User: The target is a type II toxin-antitoxin system RelE/ParE family toxin from Cyanophyceae: MTHRILITPLANQDIDAHVNYLRVYNEKAAFRLFDAIRLTLTQIAKIPKIGVSYPLQNSRLAGLRKWPVKDFSNYIIFYLEKPEQIEVVRILHGARDVRFVLENDSSLD

The starting design is a 69-residue minibinder: EQAVILDADASAEEAVENLYRAAPDPALFEFYARLLLQFREANGESEEELEELREELRERLREKKEAEQ

Where does it sit?

Reply: A short binder strand pairs with the target's edge strand at Ile5 and Ile7. Two binder helices cover the neighbouring target helices, around Asp16, Arg23, Phe31, Phe34 and Arg38. The structures are computed, and each effect is judged from a predicted interface, with nothing measured in a lab. Every variant is compared with the template, the best design so far.

User: What do I5F, A15E and L28E do?

Reply: Predicted binding is greatly reduced, and no reliable pose emerges. In the template, binder Ile5 touches target Arg4, Ala15 lies against target Phe34 and Arg38, and Leu28 meets target Asp16 and Asn20. The new glutamates plausibly put one charge against an aromatic ring and another beside an acid.

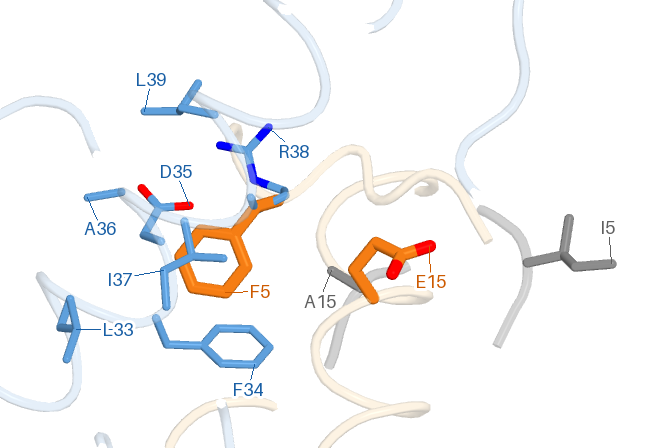
I5F and A15E near target Phe34 and Arg38, overlaid on the template's pose, with old side chains gray, new ones orange and target residues blue. These views use one predicted model apiece and draw its polar contacts as dashes; the text goes by what most predictions agree on, which may be fewer bonds.

User: And I5V, A10R and Y32L?

Reply: The modelled interaction gets much weaker, leaving the placement uncertain. Leucine cannot make binder Tyr32's hydrogen bond to target Asp16. Arginine at 10 adds positive charge where the backbone bonds to target Arg38. Either could outweigh the trimming of binder Ile5.

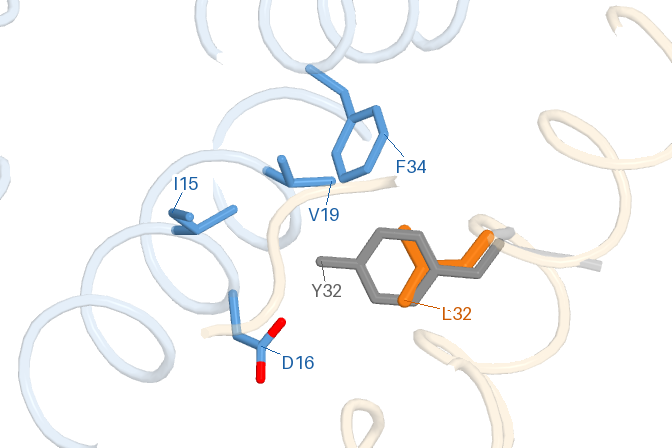
Y32L near target Asp16 and Phe34, overlaid on the template's pose.

User: What about A8P, A15E and L28R?

Reply: They are predicted to destabilize the complex, with no dependable pose. Binder Ala8 only grazes the target. Arginine at 28 might complement target Asp16, but it gives up leucine's packing, and glutamate again replaces the alanine facing target Phe34.

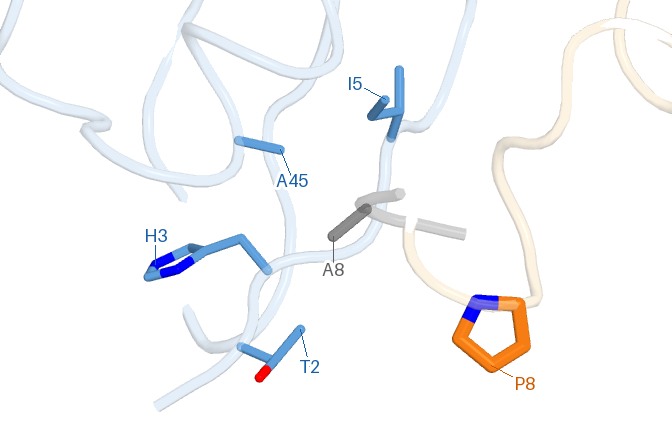
A8P near target His3, Ile5 and Ala45, overlaid on the template's pose.

User: How do S11P, L28S and R34Q fare?

Reply: Predicted binding falls sharply, and the binder has no clear position. Serine is probably too small to cover target Asp16 and Asn20 as leucine does. Glutamine cannot keep binder Arg34's salt bridge to target Glu27, and proline stiffens a loop near target Arg38. Their separate effects are unknown.

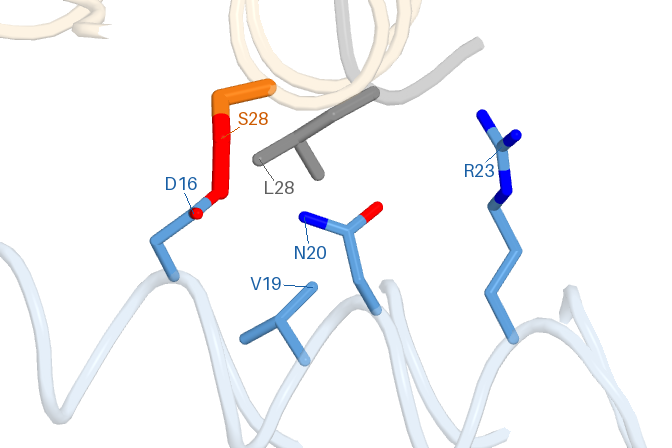
L28S beside target Asp16 and Asn20.

User: What follows from L6F, A8K and A15E?

Reply: The modelled interaction weakens greatly, without a trustworthy pose. Binder Leu6 fits against target Ile5 and Ile7, where a ring may crowd the paired strands. Lysine at 8 comes near target Arg4. A15E now appears in three weaker variants, though never alone.

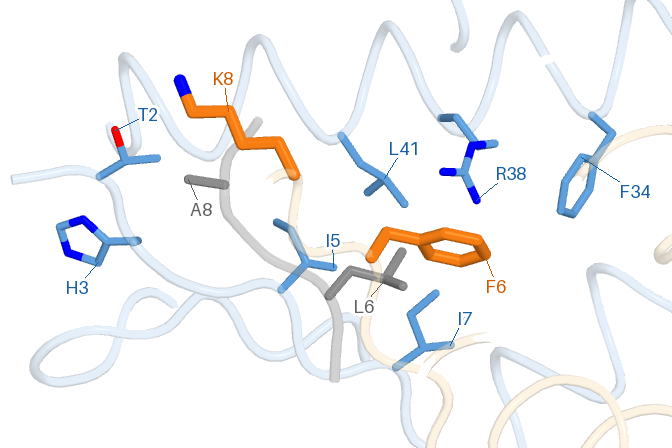
L6F and A8K near target His3, Ile5 and Ile7.

User: What about A12P, L19F and R34Q?

Reply: Predicted binding is greatly improved, and this becomes the template. Binder Leu19 reaches only target Phe34, whereas phenylalanine also reaches Ile7 and Ile15, plausibly filling the hydrophobic space between strand and helices. Binder Pro12 keeps the contact with target Arg38. Binder Gln34 trades the salt bridge for packing against target Phe31, so that bridge is dispensable here.

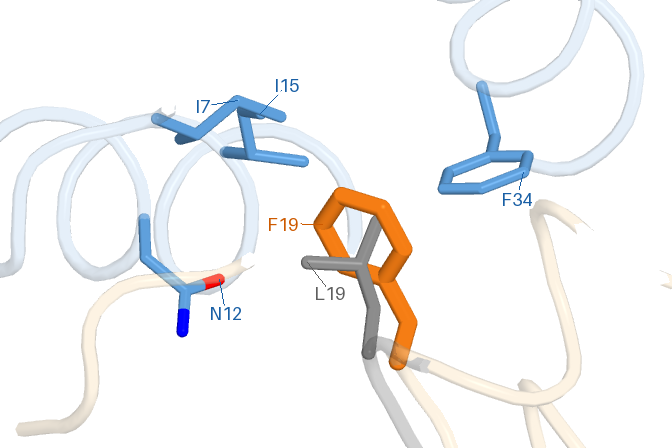
L19F among target Ile7, Ile15 and Phe34.

User: And Q2L, L6Y and A8P?

Reply: The modelled interaction gets weaker. Binder Leu2 keeps its backbone bond to target Asn12, but Tyr6 loses leucine's contact with target Ile7. Binder Pro8 touches more of the target, yet loses the backbone hydrogen bond that Ala8 now makes with target His3. Proline has no amide hydrogen to donate, which may be the reason.

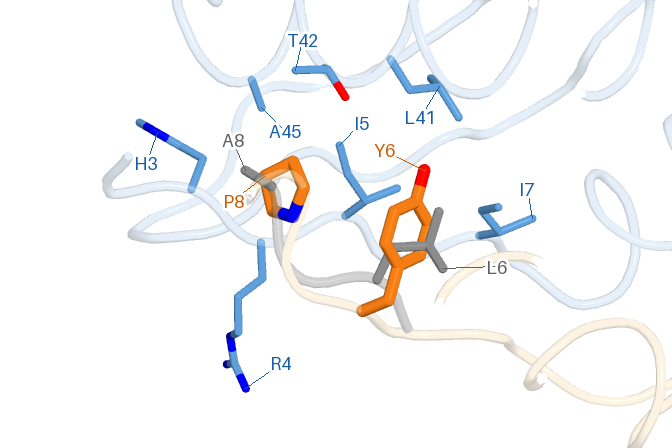
A8P and L6Y near target His3, Ile5 and Ile7.

User: What do A3L, V16E and A22L do?

Reply: They are predicted to destabilize the complex severely, and no pose is convincing. Binder Val16 rests on target Phe34, an unlikely partner for glutamate. The two leucines also add bulk where alanines sit near target Pro9 and Asn12.

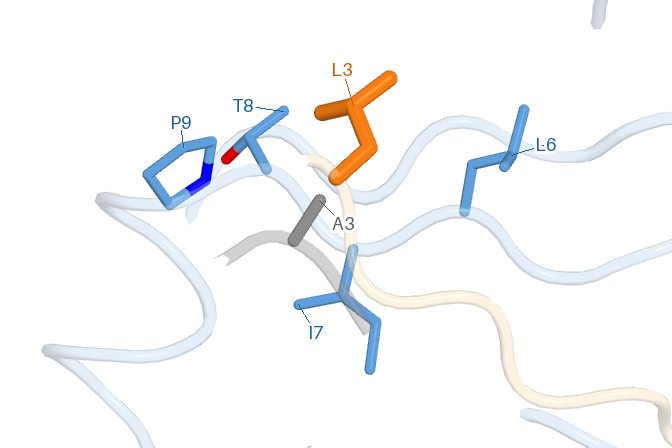
A3L beside target Pro9.

User: How about P12E, F31H and L35Q?

Reply: Predicted binding is much reduced, with the arrangement unresolved. Binder Phe31 covers target Val19, Arg23, Ala30 and Phe31, while binder Leu35 meets target Phe31 and Phe34. Making both more polar probably costs more than glutamate at 12 could gain near target Arg38.

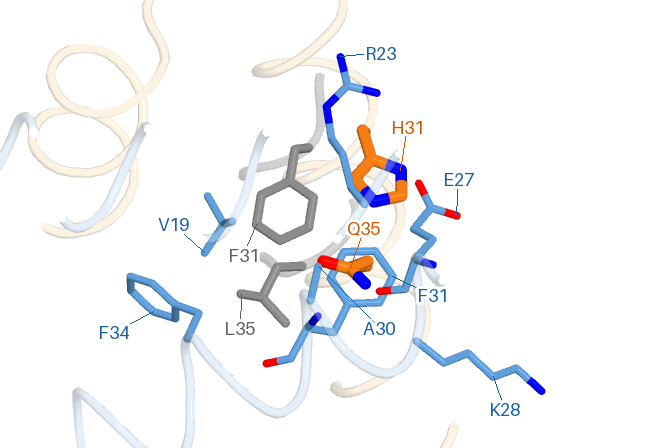
F31H and L35Q near target Val19, Phe31 and Phe34, overlaid on the template's pose.

User: And P12L, P24E and Y32M?

Reply: The modelled interaction is weaker. Binder Leu12 extends from target Arg38 to Phe31, Phe34 and Asp35, but the binder's second helix loses packing on those two rings. Binder Met32 still touches target Phe34 while giving up tyrosine's hydrogen bond to Asp16, and binder Glu24 finds no lasting partner. The losses seem to outweigh the wider contact at 12.

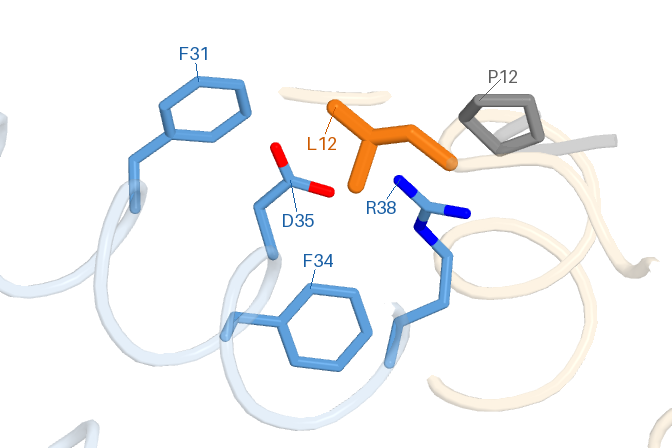
P12L near target Phe31, Phe34, Asp35 and Arg38.

User: What happens with Q2P, A8G and A15G?

Reply: Predicted binding is essentially unchanged, so the template stays. Binder Pro2 retains the backbone bond to target Asn12. The glycines largely give up contacts with target His3 and Arg38, perhaps offset by a regained backbone bond from binder Ala10 to that arginine.

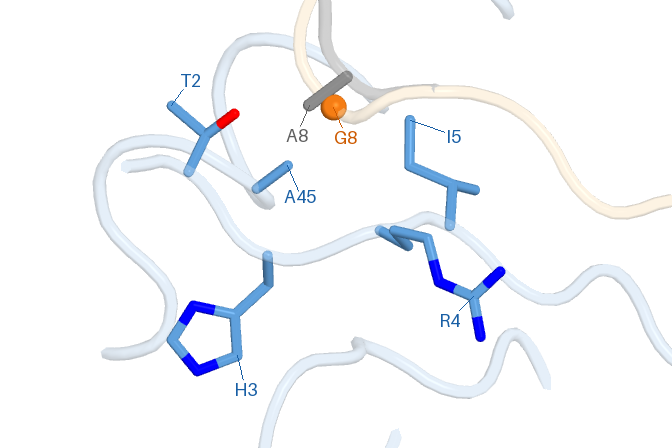
A8G near target His3 and Ile5.

User: What about F19Y, A22Y and L28H?

Reply: These are predicted to destabilize the complex. Binder Tyr19 gains a hydrogen bond to target Asn12 but leaves Ile7, and binder His28 bonds to target Asp16 and Asn20. Binder Tyr22 makes no stable contact, while Ala8 lets go of target His3. The new polar bonds apparently fail to repay the loosening along the strand.

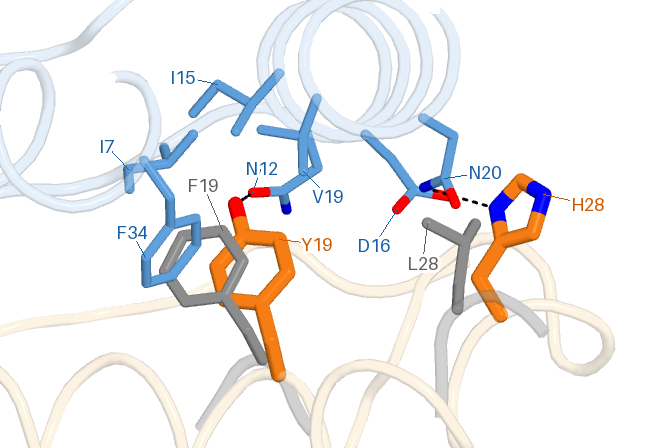
F19Y and L28H near target Ile7, Asn12, Asp16 and Asn20.

User: And V4L, I5L and A27Q?

Reply: The modelled interaction stays about as strong, and the template is kept. Binder Leu4 preserves the backbone pairing with target Ile7, its side chain turning to Asn12. Binder Leu5 adds target Leu6 to its Arg4 contact, and position 27 still only brushes target Arg23. A salt bridge appears between binder Asp7 and target Arg4, without net benefit.

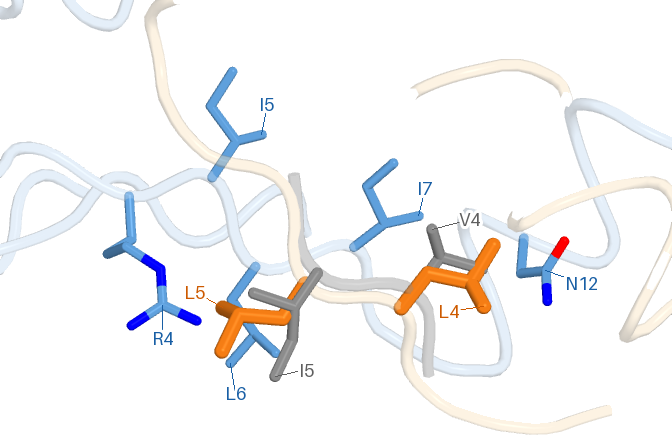
V4L and I5L along target Arg4 to Ile7, near Asn12.

User: How do F19A, A22V and F31Y fare?

Reply: Predicted binding drops steeply, with no credible pose. Alanine removes the ring linking target Ile7, Ile15 and Phe34, probably leaving a cavity. Tyrosine brings a hydroxyl toward the largely nonpolar patch at target Val19 and Ala30, and valine adds bulk near target Asn12.

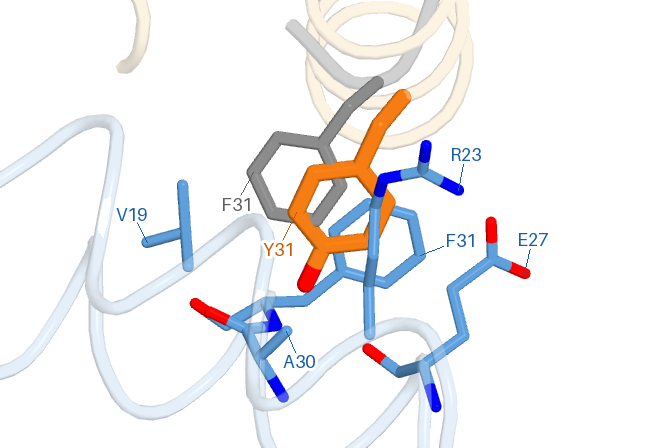
F31Y near target Val19, Arg23 and Ala30, overlaid on the template's pose.

User: What do E1S, A8I and D9N do?

Reply: They are predicted to stabilize the complex greatly, giving a new template. Binder Ile8 keeps alanine's backbone bond and packing with target His3, Ser1 mostly withdraws from target Pro9 and Gln13, and Asn9 just brushes target His3. These local contacts do not explain the gain.

The pose shifts, however. Binder Phe31 now lies against target Ile15, Phe34, Ile37 and Arg38, and binder Ala22 makes a backbone bond to target Asn12. Binder Pro12 leaves target Arg38, and binder Asp25 approaches the like charge of target Asp16. The new seating may account for the improvement, but no single change can be credited.

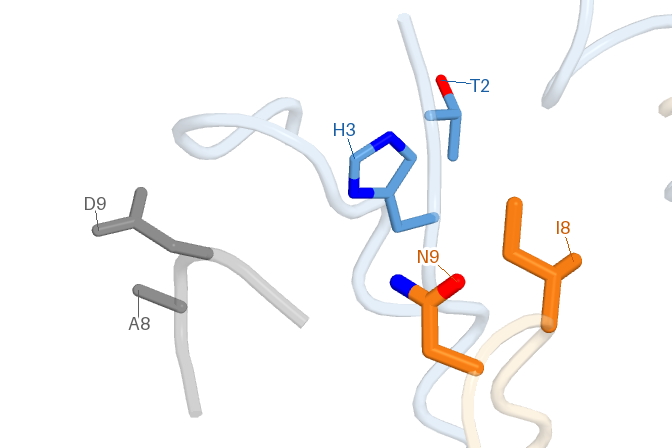
A8I and D9N beside target Thr2 and His3, with the earlier binder overlaid on this variant's pose.

User: What about D7L, D25L and F31H?

Reply: The modelled interaction becomes far weaker, and the placement is unreliable. The leucines remove one acid beside target Arg4 and another close to target Asp16. Any relief of repulsion at the latter is probably outweighed by losing the former, or by putting polar histidine against target Ile15, Phe34 and Ile37.

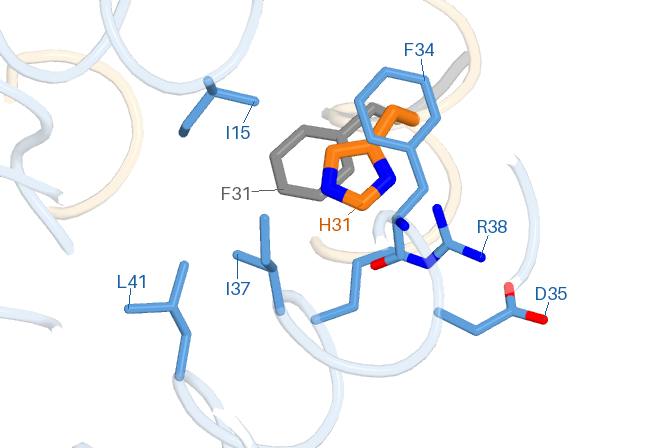
F31H near target Ile15, Phe34 and Ile37, overlaid on the template's pose.

User: And Q2P, I5V and I8A?

Reply: Predicted binding is reduced, and the pose shifts again. Binder Pro2 gains a backbone bond to target Asn12, while Ala22 loses its own. Binder Val5 scarcely reaches target Arg4, and Asp7 leaves it. Binder Ala8 still bonds to target His3, so isoleucine may help by influencing the overall seating, though this variant does not isolate it.

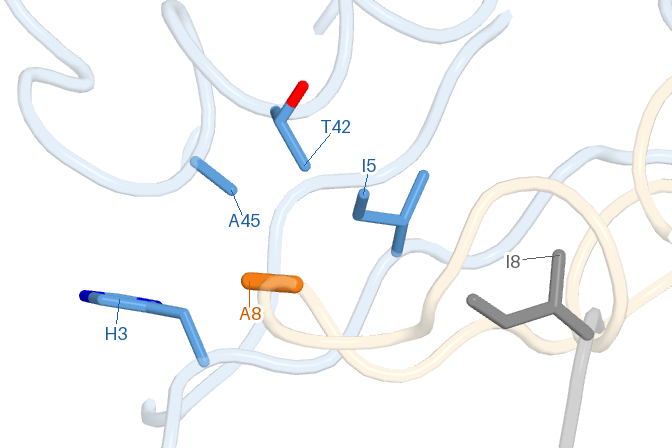
I8A near target His3, Ile5 and Ala45, with the template overlaid on this variant's pose.

User: Which design is best overall?

Reply: The one carrying E1S, A8I, D9N, A12P, L19F and R34Q, with a confidently modelled interface and predicted binding far above the start: SQAVILDINASPEEAVENFYRAAPDPALFEFYAQLLLQFREANGESEEELEELREELRERLREKKEAEQ

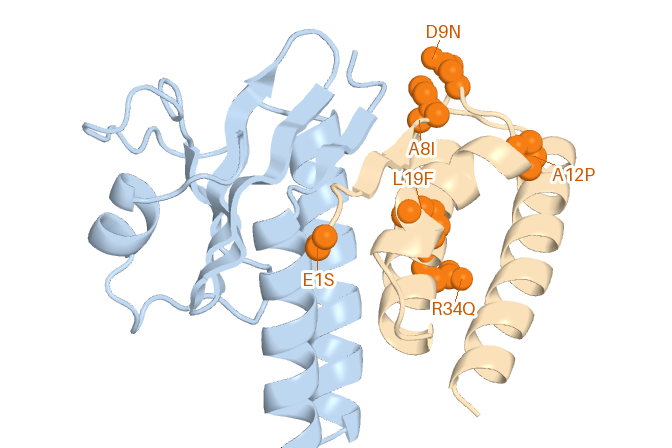
The whole final complex, with the target pale blue, the binder pale orange and side chains that differ from the start as orange spheres.

User: What does this target want from a binder?

Reply: The predictions favor backbone pairing from binder positions 4, 6 and 8 to target Ile7, Ile5 and His3. Aliphatic side chains suit these positions, with Ile5 and Asp7 of the binder lying against target Arg4.

They also favor a largely hydrophobic helix face. Binder Phe31 covers target Ile15, Phe34 and Ile37, Leu35 meets target Arg38 and Leu41, and Phe39 lies between the target's first residues and Ala45. Binder Tyr32 supplies a ring and a hydrogen bond at target Asn12, with binder Leu28 against target Asp16. Binder Phe19 arrives with a large gain, though it is not among the final pose's main contacts.

Since changes always come in groups, the cautions are inferences. The predictions argue against glutamate at binder positions 15 and 16, proline at 8, aromatic rings at 6, more polar residues at 28, 31 and 35, and loss of tyrosine at 32. Extra hydrogen bonds or salt bridges do not by themselves ensure stronger predicted binding.